The starting design was a 112-residue nanobody modelled against a metallopeptidase family protein from Eubacteriales, possibly a single domain of it. All structures and binding outcomes here were computed, and none was measured experimentally.

Target: MMPDIDTFTAWTDEACERLPEIFFRDLNLGVVVSEDLKISPDAIDDDLFILGQYERSAMGKAIYIYYGSFMKMYSDYTDNEIKDMIYHVLKHEFTHHMEGLANFRDLEVEDEIQLARYKEMKKNDHK

Starting binder: EVQLVESGGGLVQAGGSLRLSCVASGINLNNAIIAWYRQPPGNERDWVATIFGDLSFGADSVKGRFTVSRDNAKNTLYLQMNSLEPEDTATYYCWDFNSDIWGQGTLVTVSS

The predicted pose of the binder on its target:
Amino acid sequence: MMPDIDTFTAWTDEACERLPEIFFRDLNLGVVVSEDLKISPDAIDDDLFILGQYERSAMGKAIYIYYGSFMKMYSDYTDNEIKDMIYHVLKHEFTHHMEGLANFRDLEVEDEIQLARYKEMKKNDHK
Amino acid sequence: EVQLVESGGGLVQAGGSLRLSCVASGINLNNAIIAWYRQPPGNERDWVATIFGDLSFGADSVKGRFTVSRDNAKNTLYLQMNSLEPEDTATYYCWDFNSDIWGQGTLVTVSS
Repeated sequence: MMPDIDTFTAWTDEACERLPEIFFRDLNLGVVVSEDLKISPDAIDDDLFILGQYERSAMGKAIYIYYGSFMKMYSDYTDNEIKDMIYHVLKHEFTHHMEGLANFRDLEVEDEIQLARYKEMKKNDHK
Repeated sequence: EVQLVESGGGLVQAGGSLRLSCVASGINLNNAIIAWYRQPPGNERDWVATIFGDLSFGADSVKGRFTVSRDNAKNTLYLQMNSLEPEDTATYYCWDFNSDIWGQGTLVTVSS
């Protein structure tokens, strides 16, 4: 039986709950379930669908999960099979997000180095 | 095939330290997202820490006490646990994010 978008969204939320809290750091727009059927720009016959996408924009960072694309590809699958695919797609998109956090960590380390140098100078001033 | 084997658990007194190991095969730890979880007796698994590349993240309950590190030559992760408390008693598991494979776990018992 094909889930409606509210049911699909609940399954997506359940899948997200399985992930460590840190995976959601700096994902300010969150995981968004979209009604859209999204066709890949690489599709030849409009038969290559995008199930999920990690996006970075001026407004922030989001992971989109495309309900329309799932229903087009997996409407005849069991509930558990669709849930497994949601989790698989989420893991793929969160890998991209974790790669982005690694880049932010490098900047945070530089700031921490500057603060450590400042504190070292203050220790020497008081000694 | 991905395999994860934890070791290093045992009985330790409160305030003590213990280092757990997670030996991996079938994956390159340098690029993997790997987490440590723990399951206290009679409770659900709780996230402890995650490592990805040179980054590590830890749960608030273990910050300042537990450190995650990696030895790429041995394809092994470590969880250094300091200032152990009885509430840290649990079976500790490592978990590979991409394959969704868990190790068998290693039991840590912290006595008062």

Residues are numbered sequentially along each chain, without an antibody scheme. The nanobody lay across two largely helical stretches of the target. Framework Tyr37 and Trp47 met target Pro20, while CDR1 Ile33 covered target Phe23 and Met98. CDR2 rested on target Ile22, Met98, Glu99, Ala102 and Arg105. CDR3 made backbone hydrogen bonds to target Lys91, and its Asp100 formed a salt bridge with target Arg18.

## Round 1: F52N

F52N drew an unfavorable prediction for binding and was dropped. Binder Phe52 had packed against target Met98 and Glu99; with asparagine, the nanobody could not be placed reliably. A small polar amide probably could not replace the ring against methionine.

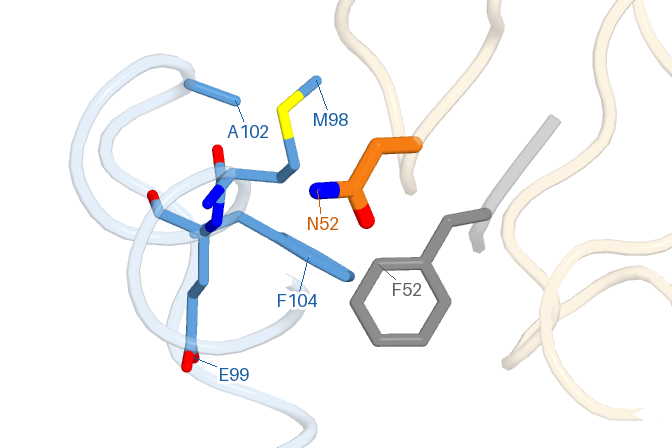
F52N beside target Met98 and Glu99, with the old side chain gray, the new one orange and target residues blue. Each close-up shows one of several predicted models, with close polar atoms joined by dashes; the discussion ignores those that don't recur across predictions.

## Round 2: T50S, F52L, W95M

The T50S, F52L, W95M form was predicted to grip less tightly and was set aside. Binder Thr50 had only grazed target Ile22, and CDR3 Trp95 target Tyr87. No convincing complex emerged. Leucine kept position 52 hydrophobic without its ring, but all three side chains shrank, so none can be singled out.

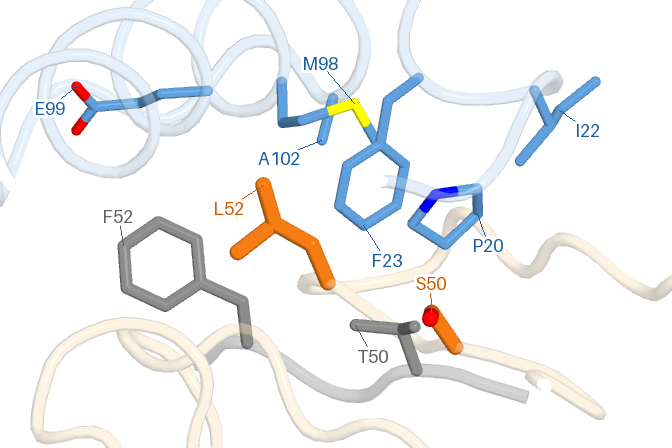
F52L and T50S near target Ile22, Phe23 and Met98.

## Round 3: F57Y, N98E

F57Y with N98E was likely neutral for predicted binding, so the starting design stayed. In CDR2, Tyr57 kept the contact with target Ile22 but traded Met98 for Arg25. Binder Glu98 retained the backbone hydrogen bond to target Lys91, without forming a salt bridge.

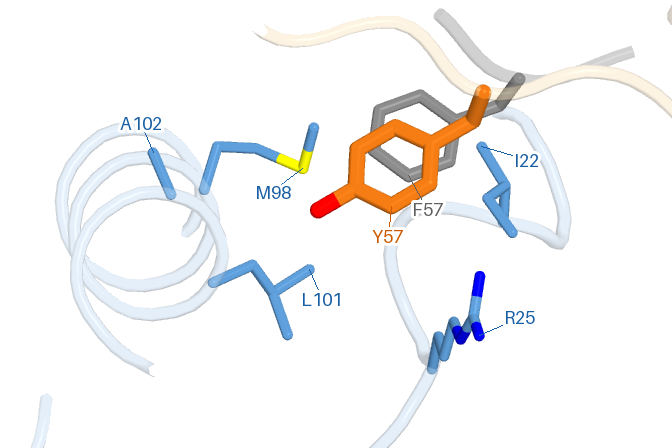
F57Y among target Ile22, Arg25 and Met98.

## Round 4: I33V, F97A

For I33V with F97A, the computed call was unfavorable, and neither was kept. Binder Ile33 and CDR3 Phe97 had both touched target Phe23, with Phe97 also covering Leu19 and Lys91. Trimming both presumably hollowed out this hydrophobic contact, and the binder's position became uncertain.

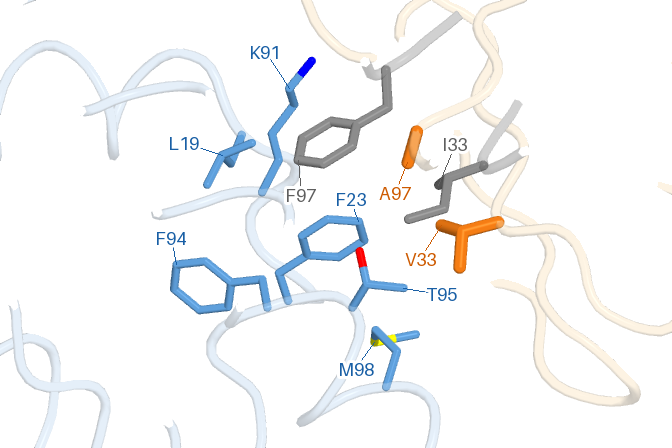
F97A and I33V near target Leu19, Phe23, Lys91 and Met98.

## Round 5: T50I, D54S

The T50I, D54S form gripped more tightly in the prediction and became the running best. Where threonine had brushed target Ile22, binder Ile50 packed against Pro20, Ile22 and Phe23. Binder Phe57 also gained target Arg25. CDR2 position 54 had no lasting contact before or after. Filling the nonpolar patch seems the likelier cause, though the replacements were not separated.

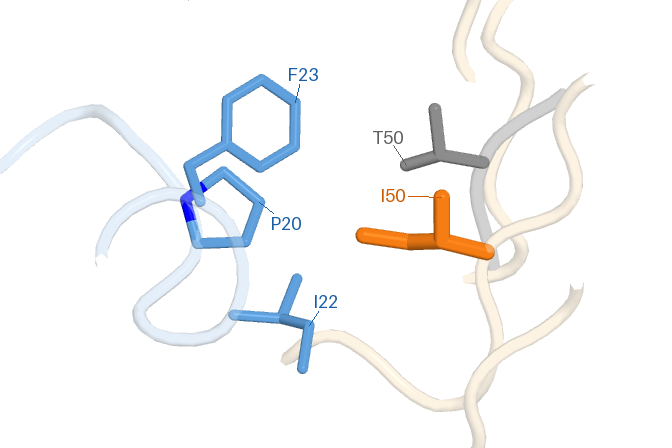
T50I against target Pro20, Ile22 and Phe23.

## Round 6: F52H

F52H was likely detrimental to modelled binding and was rejected. In the running best, Phe52 lay on target Met98 and Ala102; histidine merely skimmed Glu99, and binder Phe57 lost target Arg25. A smaller, more polar ring apparently did not suffice.

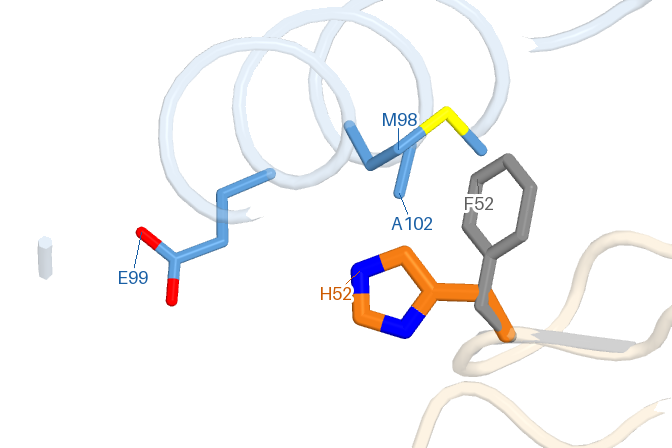
F52H near target Met98, Glu99 and Ala102, with the old binder laid onto the new pose.

## Round 7: N31T, F52K, G53A

The prediction for N31T, F52K and G53A was strongly unfavorable, and the running best stood. CDR1 Asn31 had scarcely reached target Asp106, and CDR2 Gly53 had no steady partner. The variant found no dependable placement, plausibly because lysine put a charge where Phe52 had covered nonpolar surface.

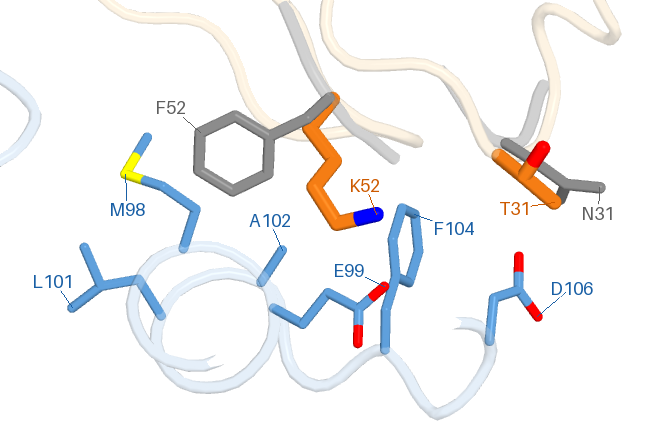
F52K and N31T near target Met98, Ala102 and Asp106, with the variant laid onto the earlier pose.

## Round 8: N30S, I50T, F97L

The N30S, I50T, F97L form was expected to grip far less tightly and was discarded. CDR1 Asn30 had been free of stable contacts, but binder Ile50 and Phe97 both bore on target Phe23. Reducing them together may explain why no credible complex formed.

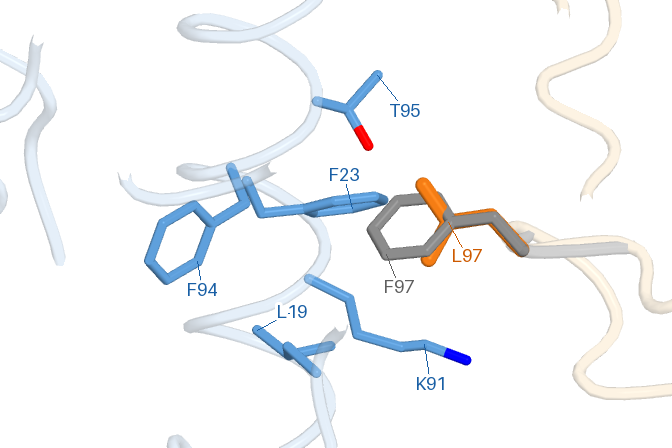
F97L near target Leu19, Phe23 and Lys91, with the variant laid onto the earlier pose.

## Round 9: N31H, I50V, F52E

N31H, I50V and F52E together were predicted to be highly detrimental and went no further. The binding mode was unresolved. Binder Asn31 had been marginal, whereas valine shortened the side chain facing target Ile22 and Phe23, and glutamate brought charge toward Met98. Either could have hurt.

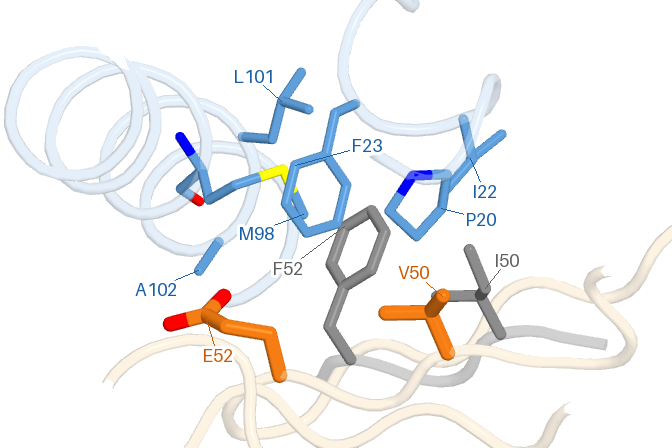
I50V and F52E near target Ile22, Phe23, Met98 and Ala102.

## Round 10: L55D

L55D received a neutral prediction and was not adopted. CDR2 Leu55 had touched target Leu101 and Ala102; aspartate kept only Ala102. Binder Ile33, Ile50 and Phe57 lost target Met98, Pro20 and Arg25, respectively. The contacts do not explain why this cost so little.

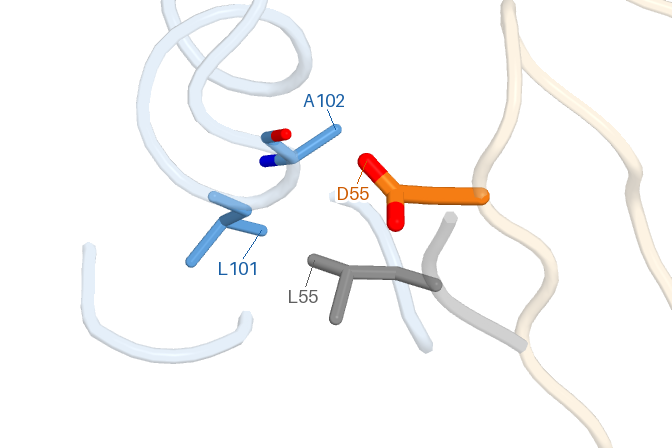
L55D beside target Leu101 and Ala102.

## Round 11: S54V, L55H, F57A

The S54V, L55H, F57A form held less tightly in the model and was dropped. Binder Val54 grazed target Asp106, and His55 packed on target Ala102 and Arg105, hydrogen bonding to their backbone. Binder Ala57 kept target Ile22 but lost Arg25. That loss may have outweighed the new bonds.

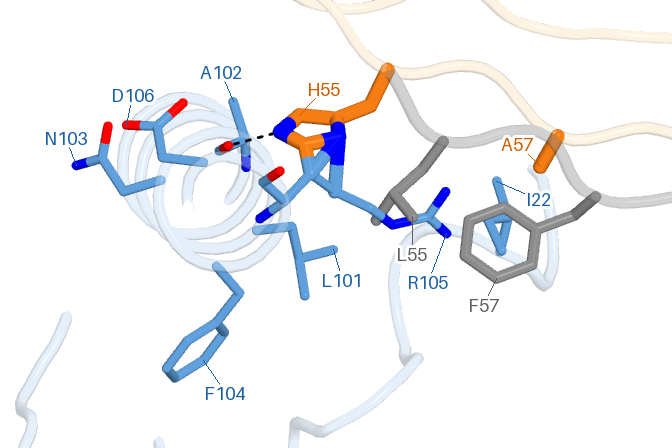
L55H and F57A near target Ile22, Ala102 and Arg105.

## Round 12: A32S, G53L, N98W

A32S, G53L and N98W were together likely beneficial for predicted binding and were carried forward. CDR1 position 32 remained without steady contact. Binder Leu53 reached target Ala102 and Phe104, where glycine had offered nothing. Binder Trp98 kept the backbone bond to target Lys91 and added packing on His88, Lys91 and His92. Either larger side chain could have helped by burying more surface.

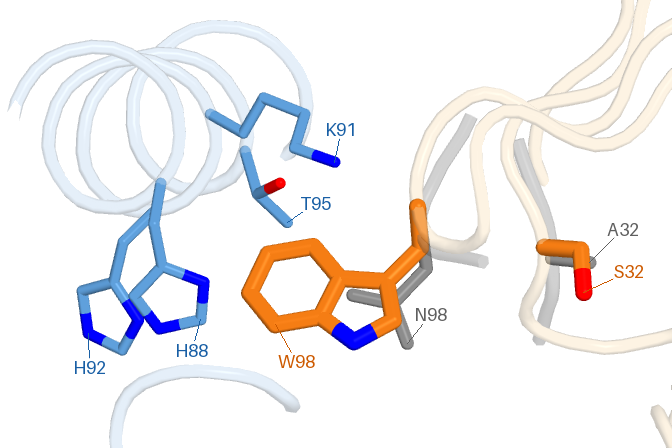
N98W and A32S, with target His88, Lys91 and His92.

## Round 13: F57E

The computed verdict on F57E was favorable, making this the running best. Like phenylalanine, Glu57 packed on target Ile22 and Arg25, but it added a salt bridge to the arginine. Binder Ile50 shifted from target Pro20 to Ile22, Leu55 lost target Leu101, and Trp47 lost a hydrogen bond to target Glu21. The charge pair presumably more than compensated.

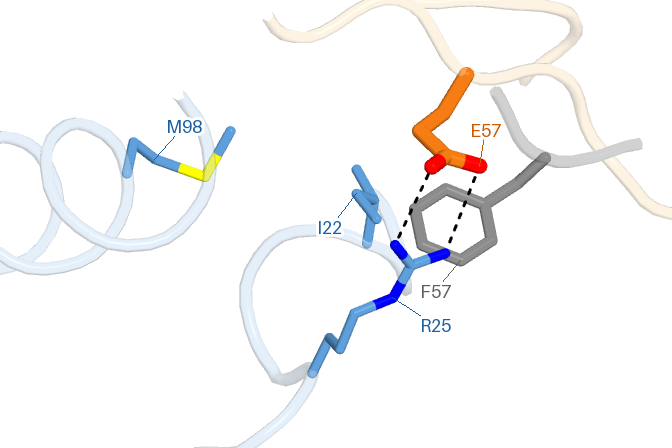
F57E beside target Ile22 and Arg25.

## Round 14: E57Y, F97L

The E57Y, F97L form was predicted to bind less tightly and was not kept. Binder Tyr57 gained target Met98 but gave up the salt bridge. Binder Leu97 held target Phe23 and Lys91, with a backbone bond to the latter, but lost Leu19. The previous round's shifts around binder Trp47, Ile50 and Leu55 reversed, and Ser54 lost a hydrogen bond to the backbone of target Ala102. Both replacements may have contributed.

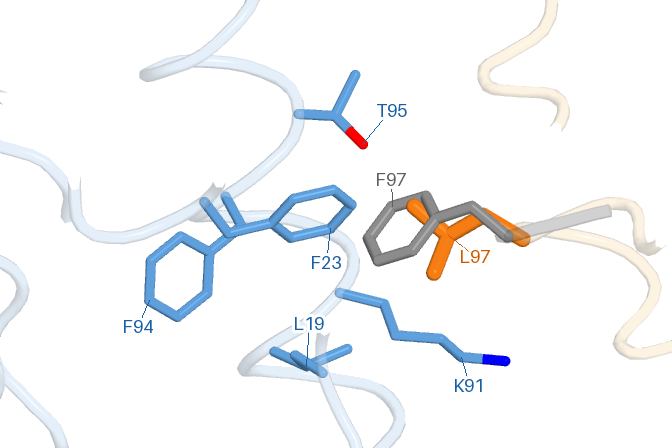
F97L near target Leu19, Phe23 and Lys91.

## Round 15: L29I, N30S, G58A

L29I, N30S and G58A were expected to be neutral, and the running best was unchanged. None of these CDR1 and CDR2 positions engaged the target consistently, before or after.

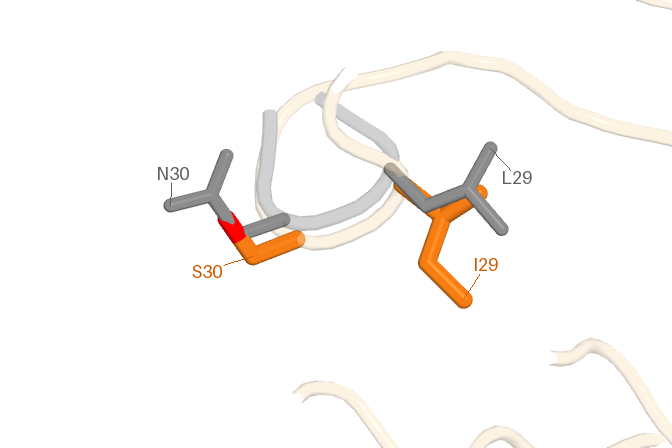
L29I and N30S, with no target residue close enough to draw.

## Round 16: S54F, F97E

S54F with F97E was judged strongly unfavorable in the prediction and was rejected. No trustworthy pose remained. Phenylalanine removed the binder's Ser54 hydroxyl, a plausible partner for the backbone of target Ala102. Glutamate at binder position 97 faced target Leu19 and Phe23, probably a poor setting for charge despite nearby Lys91.

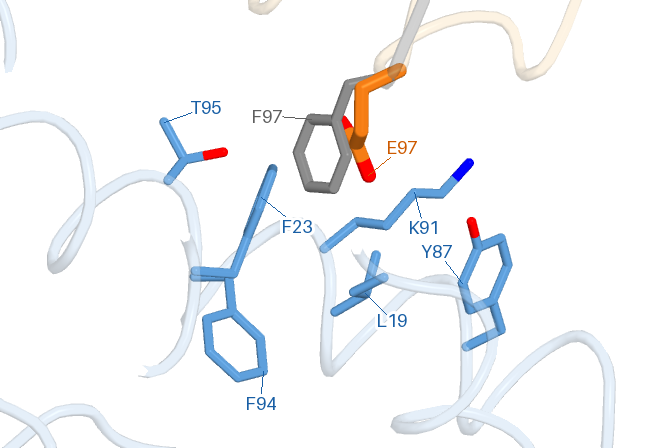
F97E near target Leu19, Phe23 and Lys91, with the variant laid onto the earlier pose.

## Round 17: L55K

The L55K form had a far weaker predicted grip and was discarded. Lysine lost leucine's contact with target Ala102, and the pose shifted. Binder Ile33, Phe52 and Ser54 lost target Phe23, Glu99 and Ala102, respectively. Since aspartate had been tolerated earlier, repulsion from target Arg105 is a possible cause.

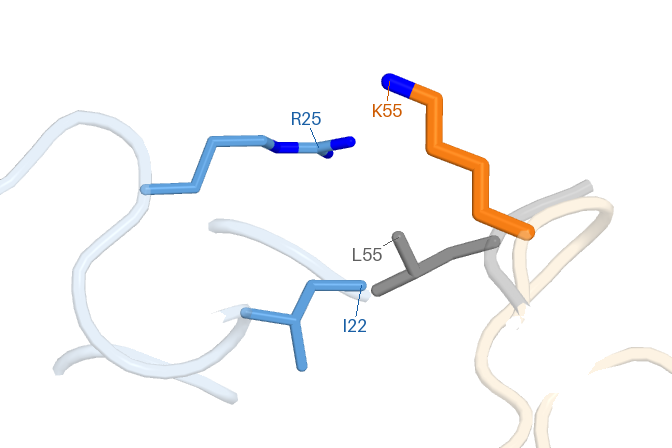
L55K with target Ile22 and Arg25, the old binder laid onto the new pose.

## What the target wants

The best design came from round 13 and carried A32S, T50I, G53L, D54S, F57E and N98W. Its predicted binding was far better than the start's, with moderate confidence in the interface.

Final binder: EVQLVESGGGLVQAGGSLRLSCVASGINLNNSIIAWYRQPPGNERDWVAIIFLSLSEGADSVKGRFTVSRDNAKNTLYLQMNSLEPEDTATYYCWDFWSDIWGQGTLVTVSS

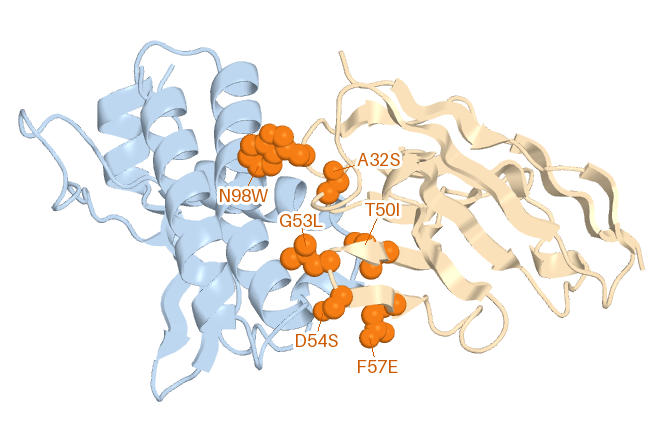
The final complex, target pale blue and binder pale orange, with side chains changed from the start as orange spheres.

The predictions favored hydrophobic cover over target Leu19, Pro20, Ile22, Phe23 and Met98, supplied by binder Ile33, Trp47, Ile50, Phe52, Trp95 and Phe97. Binder Trp98 against target His88, Lys91 and His92, and Leu53 against Ala102, extended that cover, though they were only tested together. Around it, the favored design placed Ser54 by the backbone of target Ala102 and the acidic Glu57 and Asp100 opposite target Arg25 and Arg18.

The predictions argued against replacing Phe52, placing lysine at 55, and shrinking or charging Phe97, although Phe97 was never changed alone.